The target was a metal-sensitive transcriptional repressor from Clostridia.

Target sequence: MAASEKEDILMRLRTIRGHISGIEKMIEEEKECADILVQVSAVTSSMNKVKNMLNRHFVDHCLDKVITEEKDLKSEVSKILDNILKFNE

Starting antibody Fv, numbered sequentially along each chain: VH: EVQLVQSGAEVKKPGASVKVSCKASGYTFTDYGMHWVRQAPGQGLEWIGGIDPEKGKTYYRRKFQGRVTMTADTSTSTVYMELSSLRSEDTAVYYCARLLFEADTGPGTLNYWGQGTLVTVSS VL: DVQVTQSPSSLSASVGDRVTITCRSSQSVQPYNINNSLSWYLHKPGKAPQLLIYDISFRRSGVPDRFSGSGSGTDFTLTISSLQPEDFATYYCLQAKGYTLTFGQGTKVEIK

Binding was never measured; every structure and outcome here was a computed prediction.

## Candidate 1

The substitutions were R to G at heavy-chain position 98 and S to G at light-chain position 61. R98 had formed a salt bridge with target D8, and S61 a backbone hydrogen bond with target E7. The starting design was predicted to be the better binder and remained the parent, the design used for further substitutions. The candidate could not be placed reliably on the target. Losing the salt bridge was a plausible cause, though either glycine could have contributed.

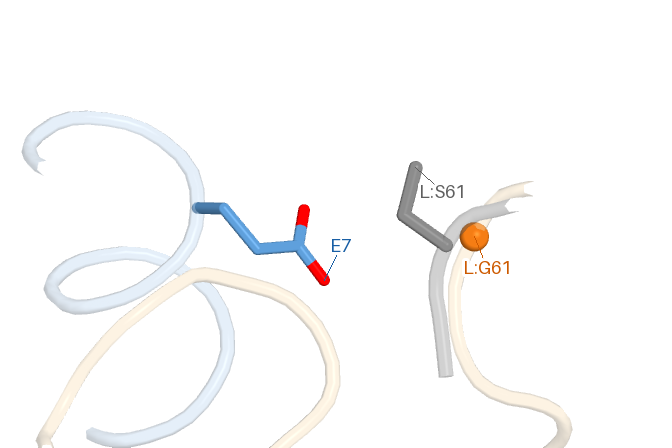
S to G at light-chain position 61, overlaid on the parent's pose near target E7, with the old side chain gray, the new residue orange and the target blue. Each close-up shows one of several predicted models, with close polar atoms joined by dashes; some don't hold up in repeat predictions, and the text doesn't count them.

## Candidate 2

E to D at heavy-chain position 102 shortened a side chain that had salt-bridged target R12 and K49. With this substitution included, the antibody was expected to outbind the parent, and it became the new parent. D102 only grazed those residues, and heavy-chain N111 lost its packing against target M11, so the contacts did not explain the gain.

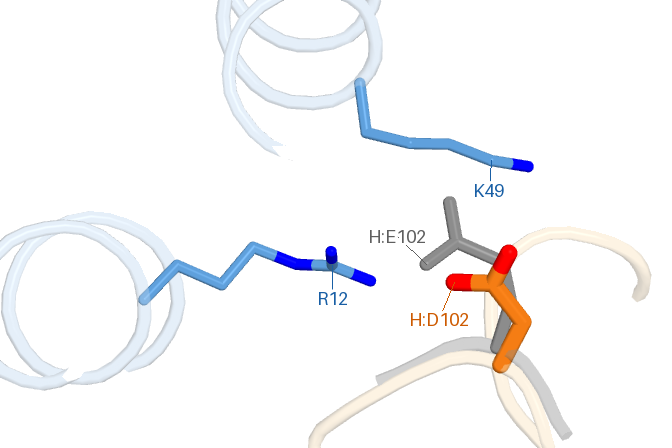
E to D at heavy-chain position 102, beside target R12 and K49.

## Candidate 3

P to L at heavy-chain position 107 came with F to N at light-chain position 58. P107 had rested against target T15, while F58 had brushed target R17. Predicted binding was far tighter, and both were carried forward. L107 lay against target R12, and N58 skimmed target R14 and T15. Heavy-chain D102 gained a hydrogen bond to target S46 and packing against K49, while heavy-chain D104 met target A42. Removing the rigid proline may have let the CDR-H3 loop settle better, but neither substitution was tested alone.

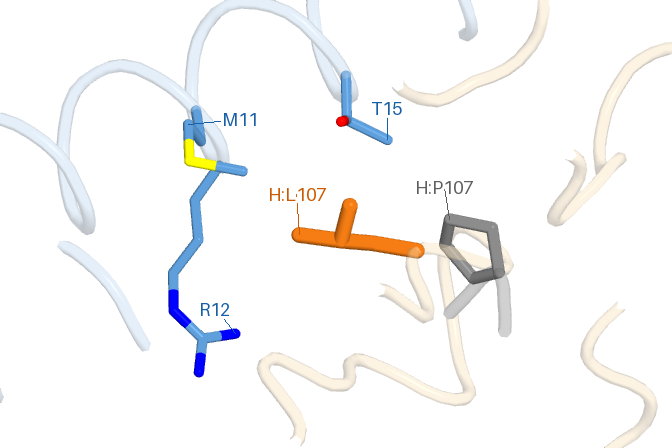
P to L at heavy-chain position 107, with target M11, R12 and T15.

## Candidate 4

Y to W at light-chain position 54 enlarged a framework residue that had leaned on target M11. The parent was predicted to be much the better binder and was kept. W54 touched target M11 and R14, but neighboring light-chain D55 lost its hydrogen bond and packing with target T15. The larger ring probably crowded this patch.

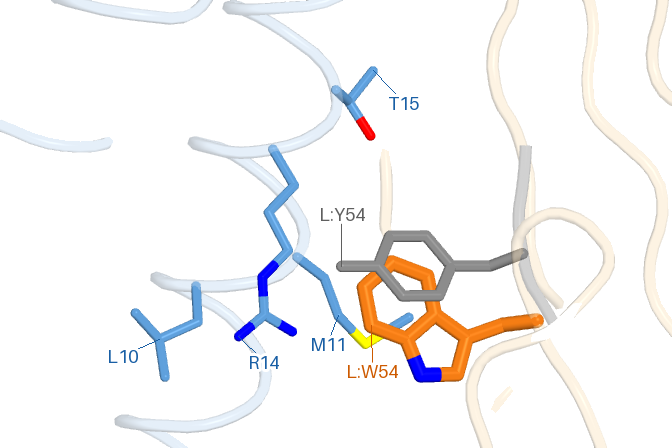
Y to W at light-chain position 54, with target L10, M11, R14 and T15.

## Candidate 5

The heavy chain received R to K at position 98 and D to Q at position 102. R98 had paired with target D8; D102 had salt-bridged target R12 and K49 and hydrogen-bonded to S46. The candidate was expected to underperform the parent badly and was dropped. No dependable pose emerged. Glutamine lacks aspartate's charge, and lysine lacks arginine's broad hydrogen-bonding tip, so either could have weakened an anchor.

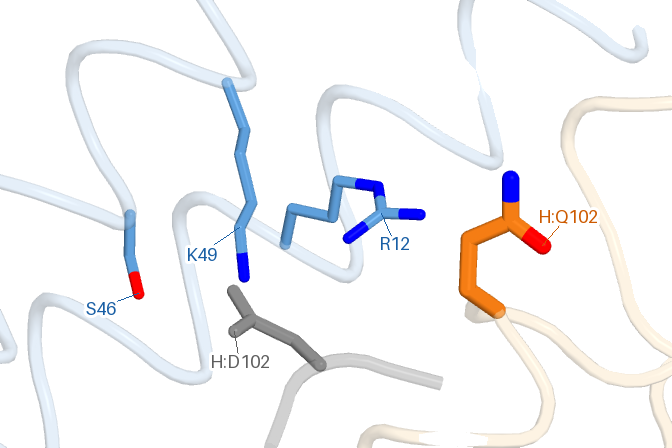
D to Q at heavy-chain position 102, overlaid on the parent's pose near target R12, S46 and K49.

## Candidate 6

L to K at heavy-chain position 100 accompanied D to Q at light-chain position 55. L100 had nestled against target D8, M11 and R12, and D55 had hydrogen-bonded to target T15. Modelled binding was far weaker, so the parent stayed. The pose was too uncertain to interpret, but a positive charge beside target M11 and R12 was a plausible liability.

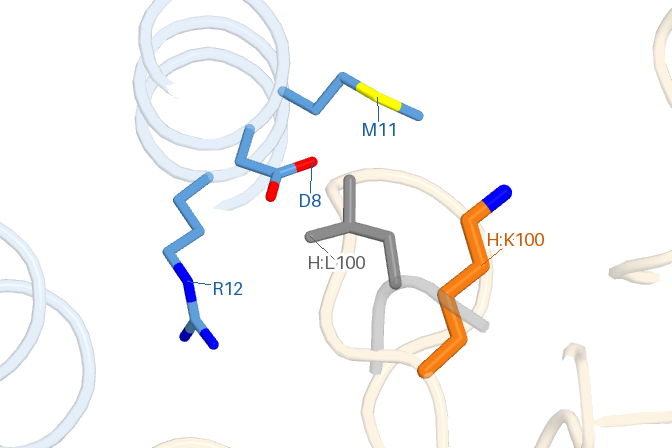
L to K at heavy-chain position 100, with target D8, M11 and R12.

## Candidate 7

This candidate combined T to Y at heavy-chain position 105 with Y to F at light-chain position 54. The old residues had touched target T15 and M11, respectively. The parent kept its place as the better predicted binder. Y105 reached target H19, A42 and S46, and F54 still met M11, but heavy-chain D102 lost its hold on target S46 and K49. The bulky tyrosine may have displaced contacts worth more than those it added.

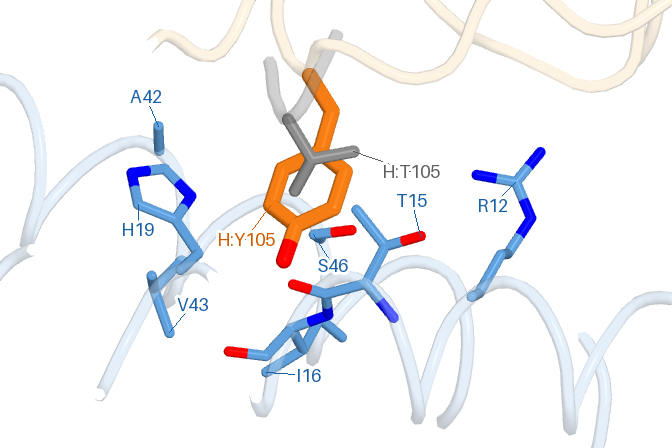
T to Y at heavy-chain position 105, among target residues including T15, H19, A42 and S46.

## Candidate 8

R to K at heavy-chain position 98 was paired with I to V at light-chain position 34. R98 had salt-bridged target D8, and I34 had contacted target Q39. With both included, predicted binding fell far below the parent's, and neither was kept. V34 touched target H19, Q39 and A42, but K98 found no lasting partner, and heavy-chain Y32 stopped packing against target D8. Positive charge alone may therefore have been insufficient at position 98.

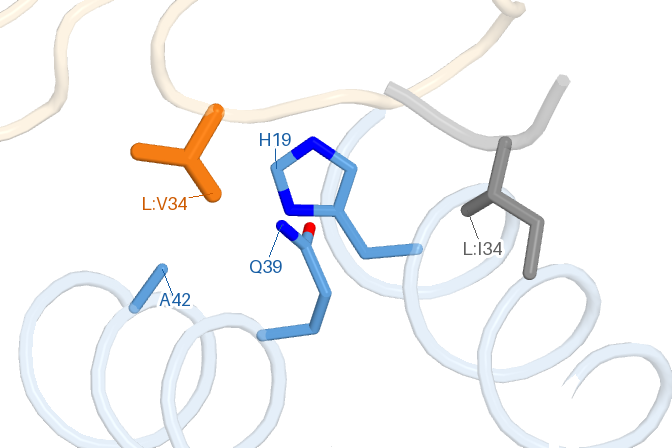
I to V at light-chain position 34 near target H19, Q39 and A42, with the parent overlaid on the candidate's pose.

## Candidate 9

N to S at light-chain position 35 altered a residue without consistent target contact. The antibody appeared to bind less tightly in the prediction, and the parent stood. S35 made no consistent contact either, yet heavy-chain D102 and D104 lost their salt bridges to target K49. The asparagine may have supported the loops indirectly.

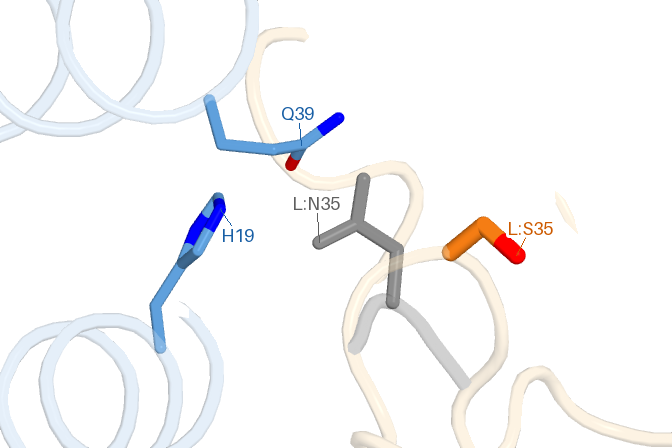
N to S at light-chain position 35, with target H19 and Q39.

## Candidate 10

T to W at heavy-chain position 109 replaced a residue that had scarcely reached target M11. The parent was computed to bind better and was retained. W109 packed against target T15 and hydrogen-bonded to it, but the antibody shifted, and heavy-chain D102 and D104 lost their salt bridges to target K49. Making room for the ring probably pulled them away.

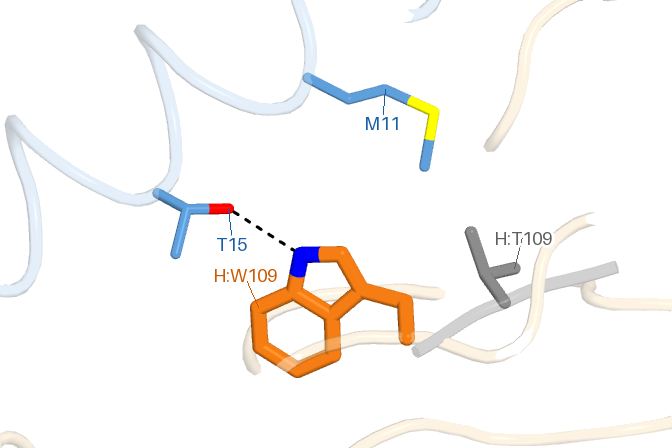
T to W at heavy-chain position 109, beside target M11 and T15.

## Candidate 11

F to L at heavy-chain position 101 came with R to Q at light-chain position 60. F101 had grazed target R12, while R60 had salt-bridged target E7. The candidate was expected to underperform the parent and was set aside. L101 remained peripheral, Q60 only brushed target E7 and M11, and heavy-chain Y112 lost its hydrogen bond to E7. A looser grip on that glutamate was the likely cost.

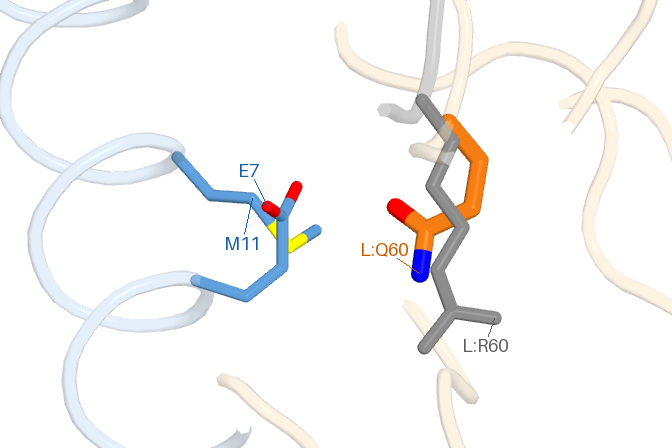
R to Q at light-chain position 60, with target E7 and M11.

## Candidate 12

The substitutions were A to D at heavy-chain position 103 and D to Q at light-chain position 55. A103 had lightly touched target K49, and D55 had hydrogen-bonded to target T15. With the pair, modelled binding was tighter, and this candidate became the parent. D103 salt-bridged target K49, while Q55 stayed against T15 without the hydrogen bond. The added charge pair plausibly helped, although it was not isolated. Since Q55 was tolerated here, K100 looked the likelier problem in candidate 6.

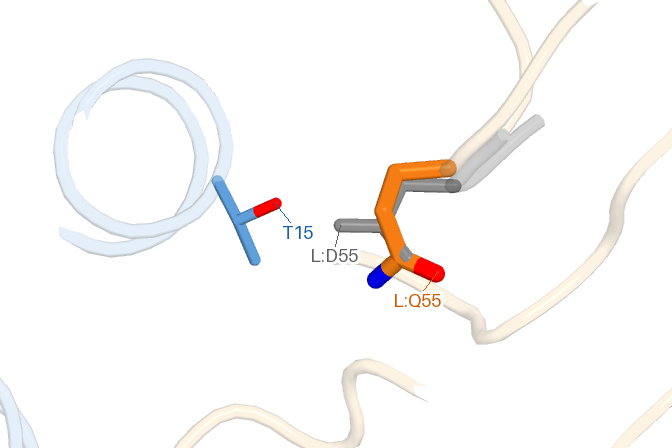
D to Q at light-chain position 55, beside target T15.

## Candidate 13

Y to D at heavy-chain position 32 replaced a tyrosine that had packed against target D8 and hydrogen-bonded to it. The parent remained the better predicted binder. D32 formed a salt bridge with target R12 instead, which apparently did not make up for removing the ring and placing an acid near D8.

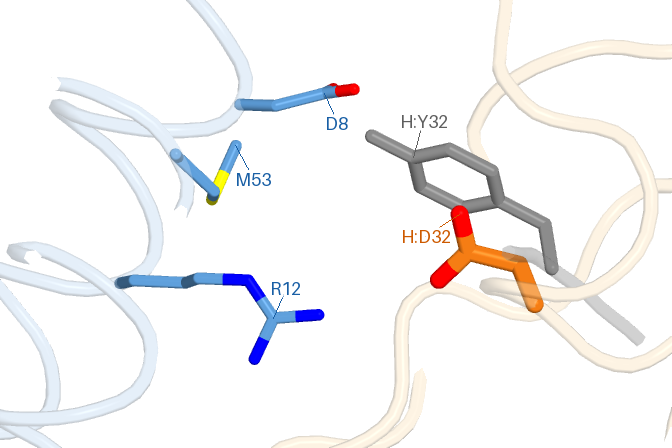
Y to D at heavy-chain position 32, with target D8, R12 and M53.

## Candidate 14

The heavy chain received R to G at position 98 and L to Y at position 107. R98 had paired with target D8, and L107 had lain across target R12 and T15. The candidate was expected to trail the parent by a wide margin and was discarded. Its placement was unresolved. The result fitted the earlier replacements of R98, though tyrosine's bulk could also have hurt.

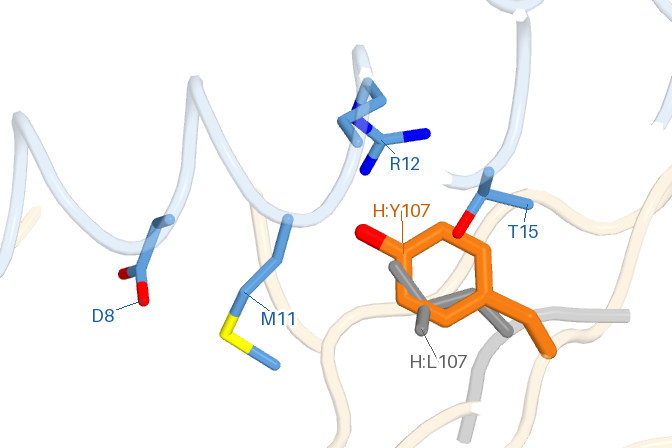
L to Y at heavy-chain position 107, with target D8, M11, R12 and T15.

## Candidate 15

L to I at heavy-chain position 100 reshaped a side chain that had sat against target D8 and M11. Predicted binding was about as tight as before, and the parent was kept. I100 preserved both contacts and reached target R12, suggesting that a similarly sized hydrophobic residue served equally well.

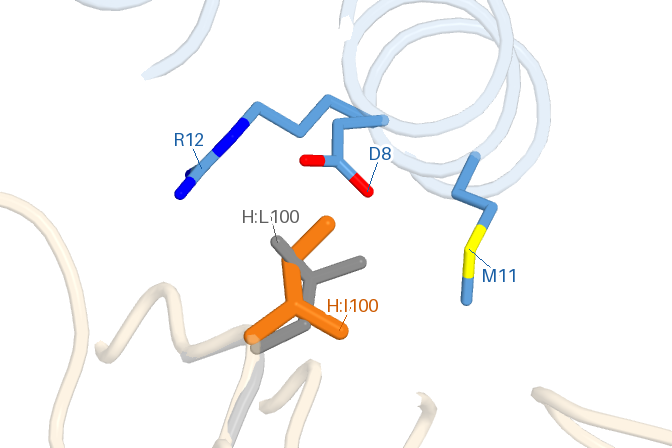
L to I at heavy-chain position 100, with target D8, M11 and R12.

## Candidate 16

L to D at position 100 joined D to N at position 104, both in the heavy chain. L100 had contacted target D8 and M11; D104 had touched target A42, hydrogen-bonded to S45 and salt-bridged K49. The parent was predicted to bind far better and stayed. D100 sat close to the like-charged target D8, N104 kept only the A42 contact, and heavy-chain Y32 let go of D8. Repulsion and lost polar bonds probably both mattered.

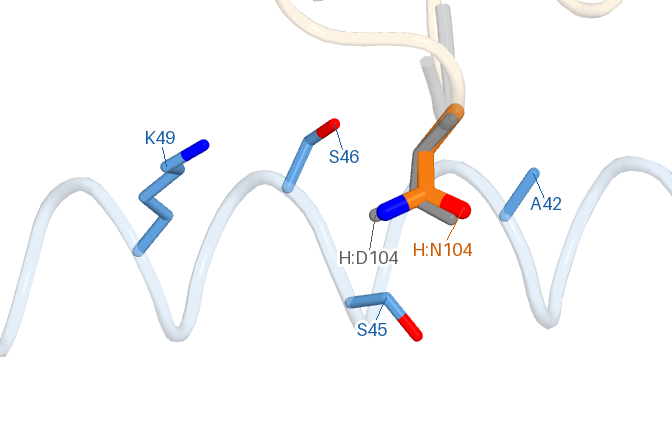
D to N at heavy-chain position 104, with target A42, S45, S46 and K49.

## What the predictions favored

Candidate 12 was the best overall, with far better predicted binding than the start and a moderately confident interface. It carried heavy-chain E to D at position 102, A to D at 103 and P to L at 107, plus light-chain D to Q at position 55 and F to N at 58.

Its sequence: VH: EVQLVQSGAEVKKPGASVKVSCKASGYTFTDYGMHWVRQAPGQGLEWIGGIDPEKGKTYYRRKFQGRVTMTADTSTSTVYMELSSLRSEDTAVYYCARLLFDDDTGLGTLNYWGQGTLVTVSS VL: DVQVTQSPSSLSASVGDRVTITCRSSQSVQPYNINNSLSWYLHKPGKAPQLLIYQISNRRSGVPDRFSGSGSGTDFTLTISSLQPEDFATYYCLQAKGYTLTFGQGTKVEIK

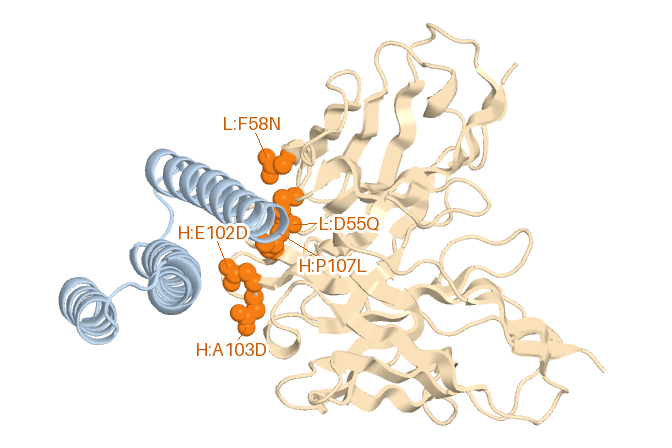
The final complex, with the target pale blue, the antibody pale orange and side chains differing from the start as orange spheres.

The predictions favored a binder that matched the target's charged patches. Heavy-chain aspartates 102, 103 and 104 gathered around target K49, with hydrogen bonds to S45 and S46. Target D8 was held by heavy-chain R98, Y32 and N111, and target E7 by light-chain R60 and heavy-chain Y112. Every candidate lacking R98 fared worse, although each carried a second substitution.

Around target M11, R12 and T15, the predictions favored moderate hydrophobic bulk: leucine or isoleucine at heavy-chain 100, leucine at heavy-chain 107 and tyrosine at light-chain 54. Light-chain Y32 and I34 extended the packing toward target M26 and H19, and asparagine was preferred to serine at light-chain 35.

They disfavored candidates with a charge at heavy-chain 100, an acid at heavy-chain 32, or larger aromatic residues at heavy-chain 105 and 109 or light-chain 54. New contacts repeatedly failed to improve predicted binding when they came at the expense of those with target D8 or K49.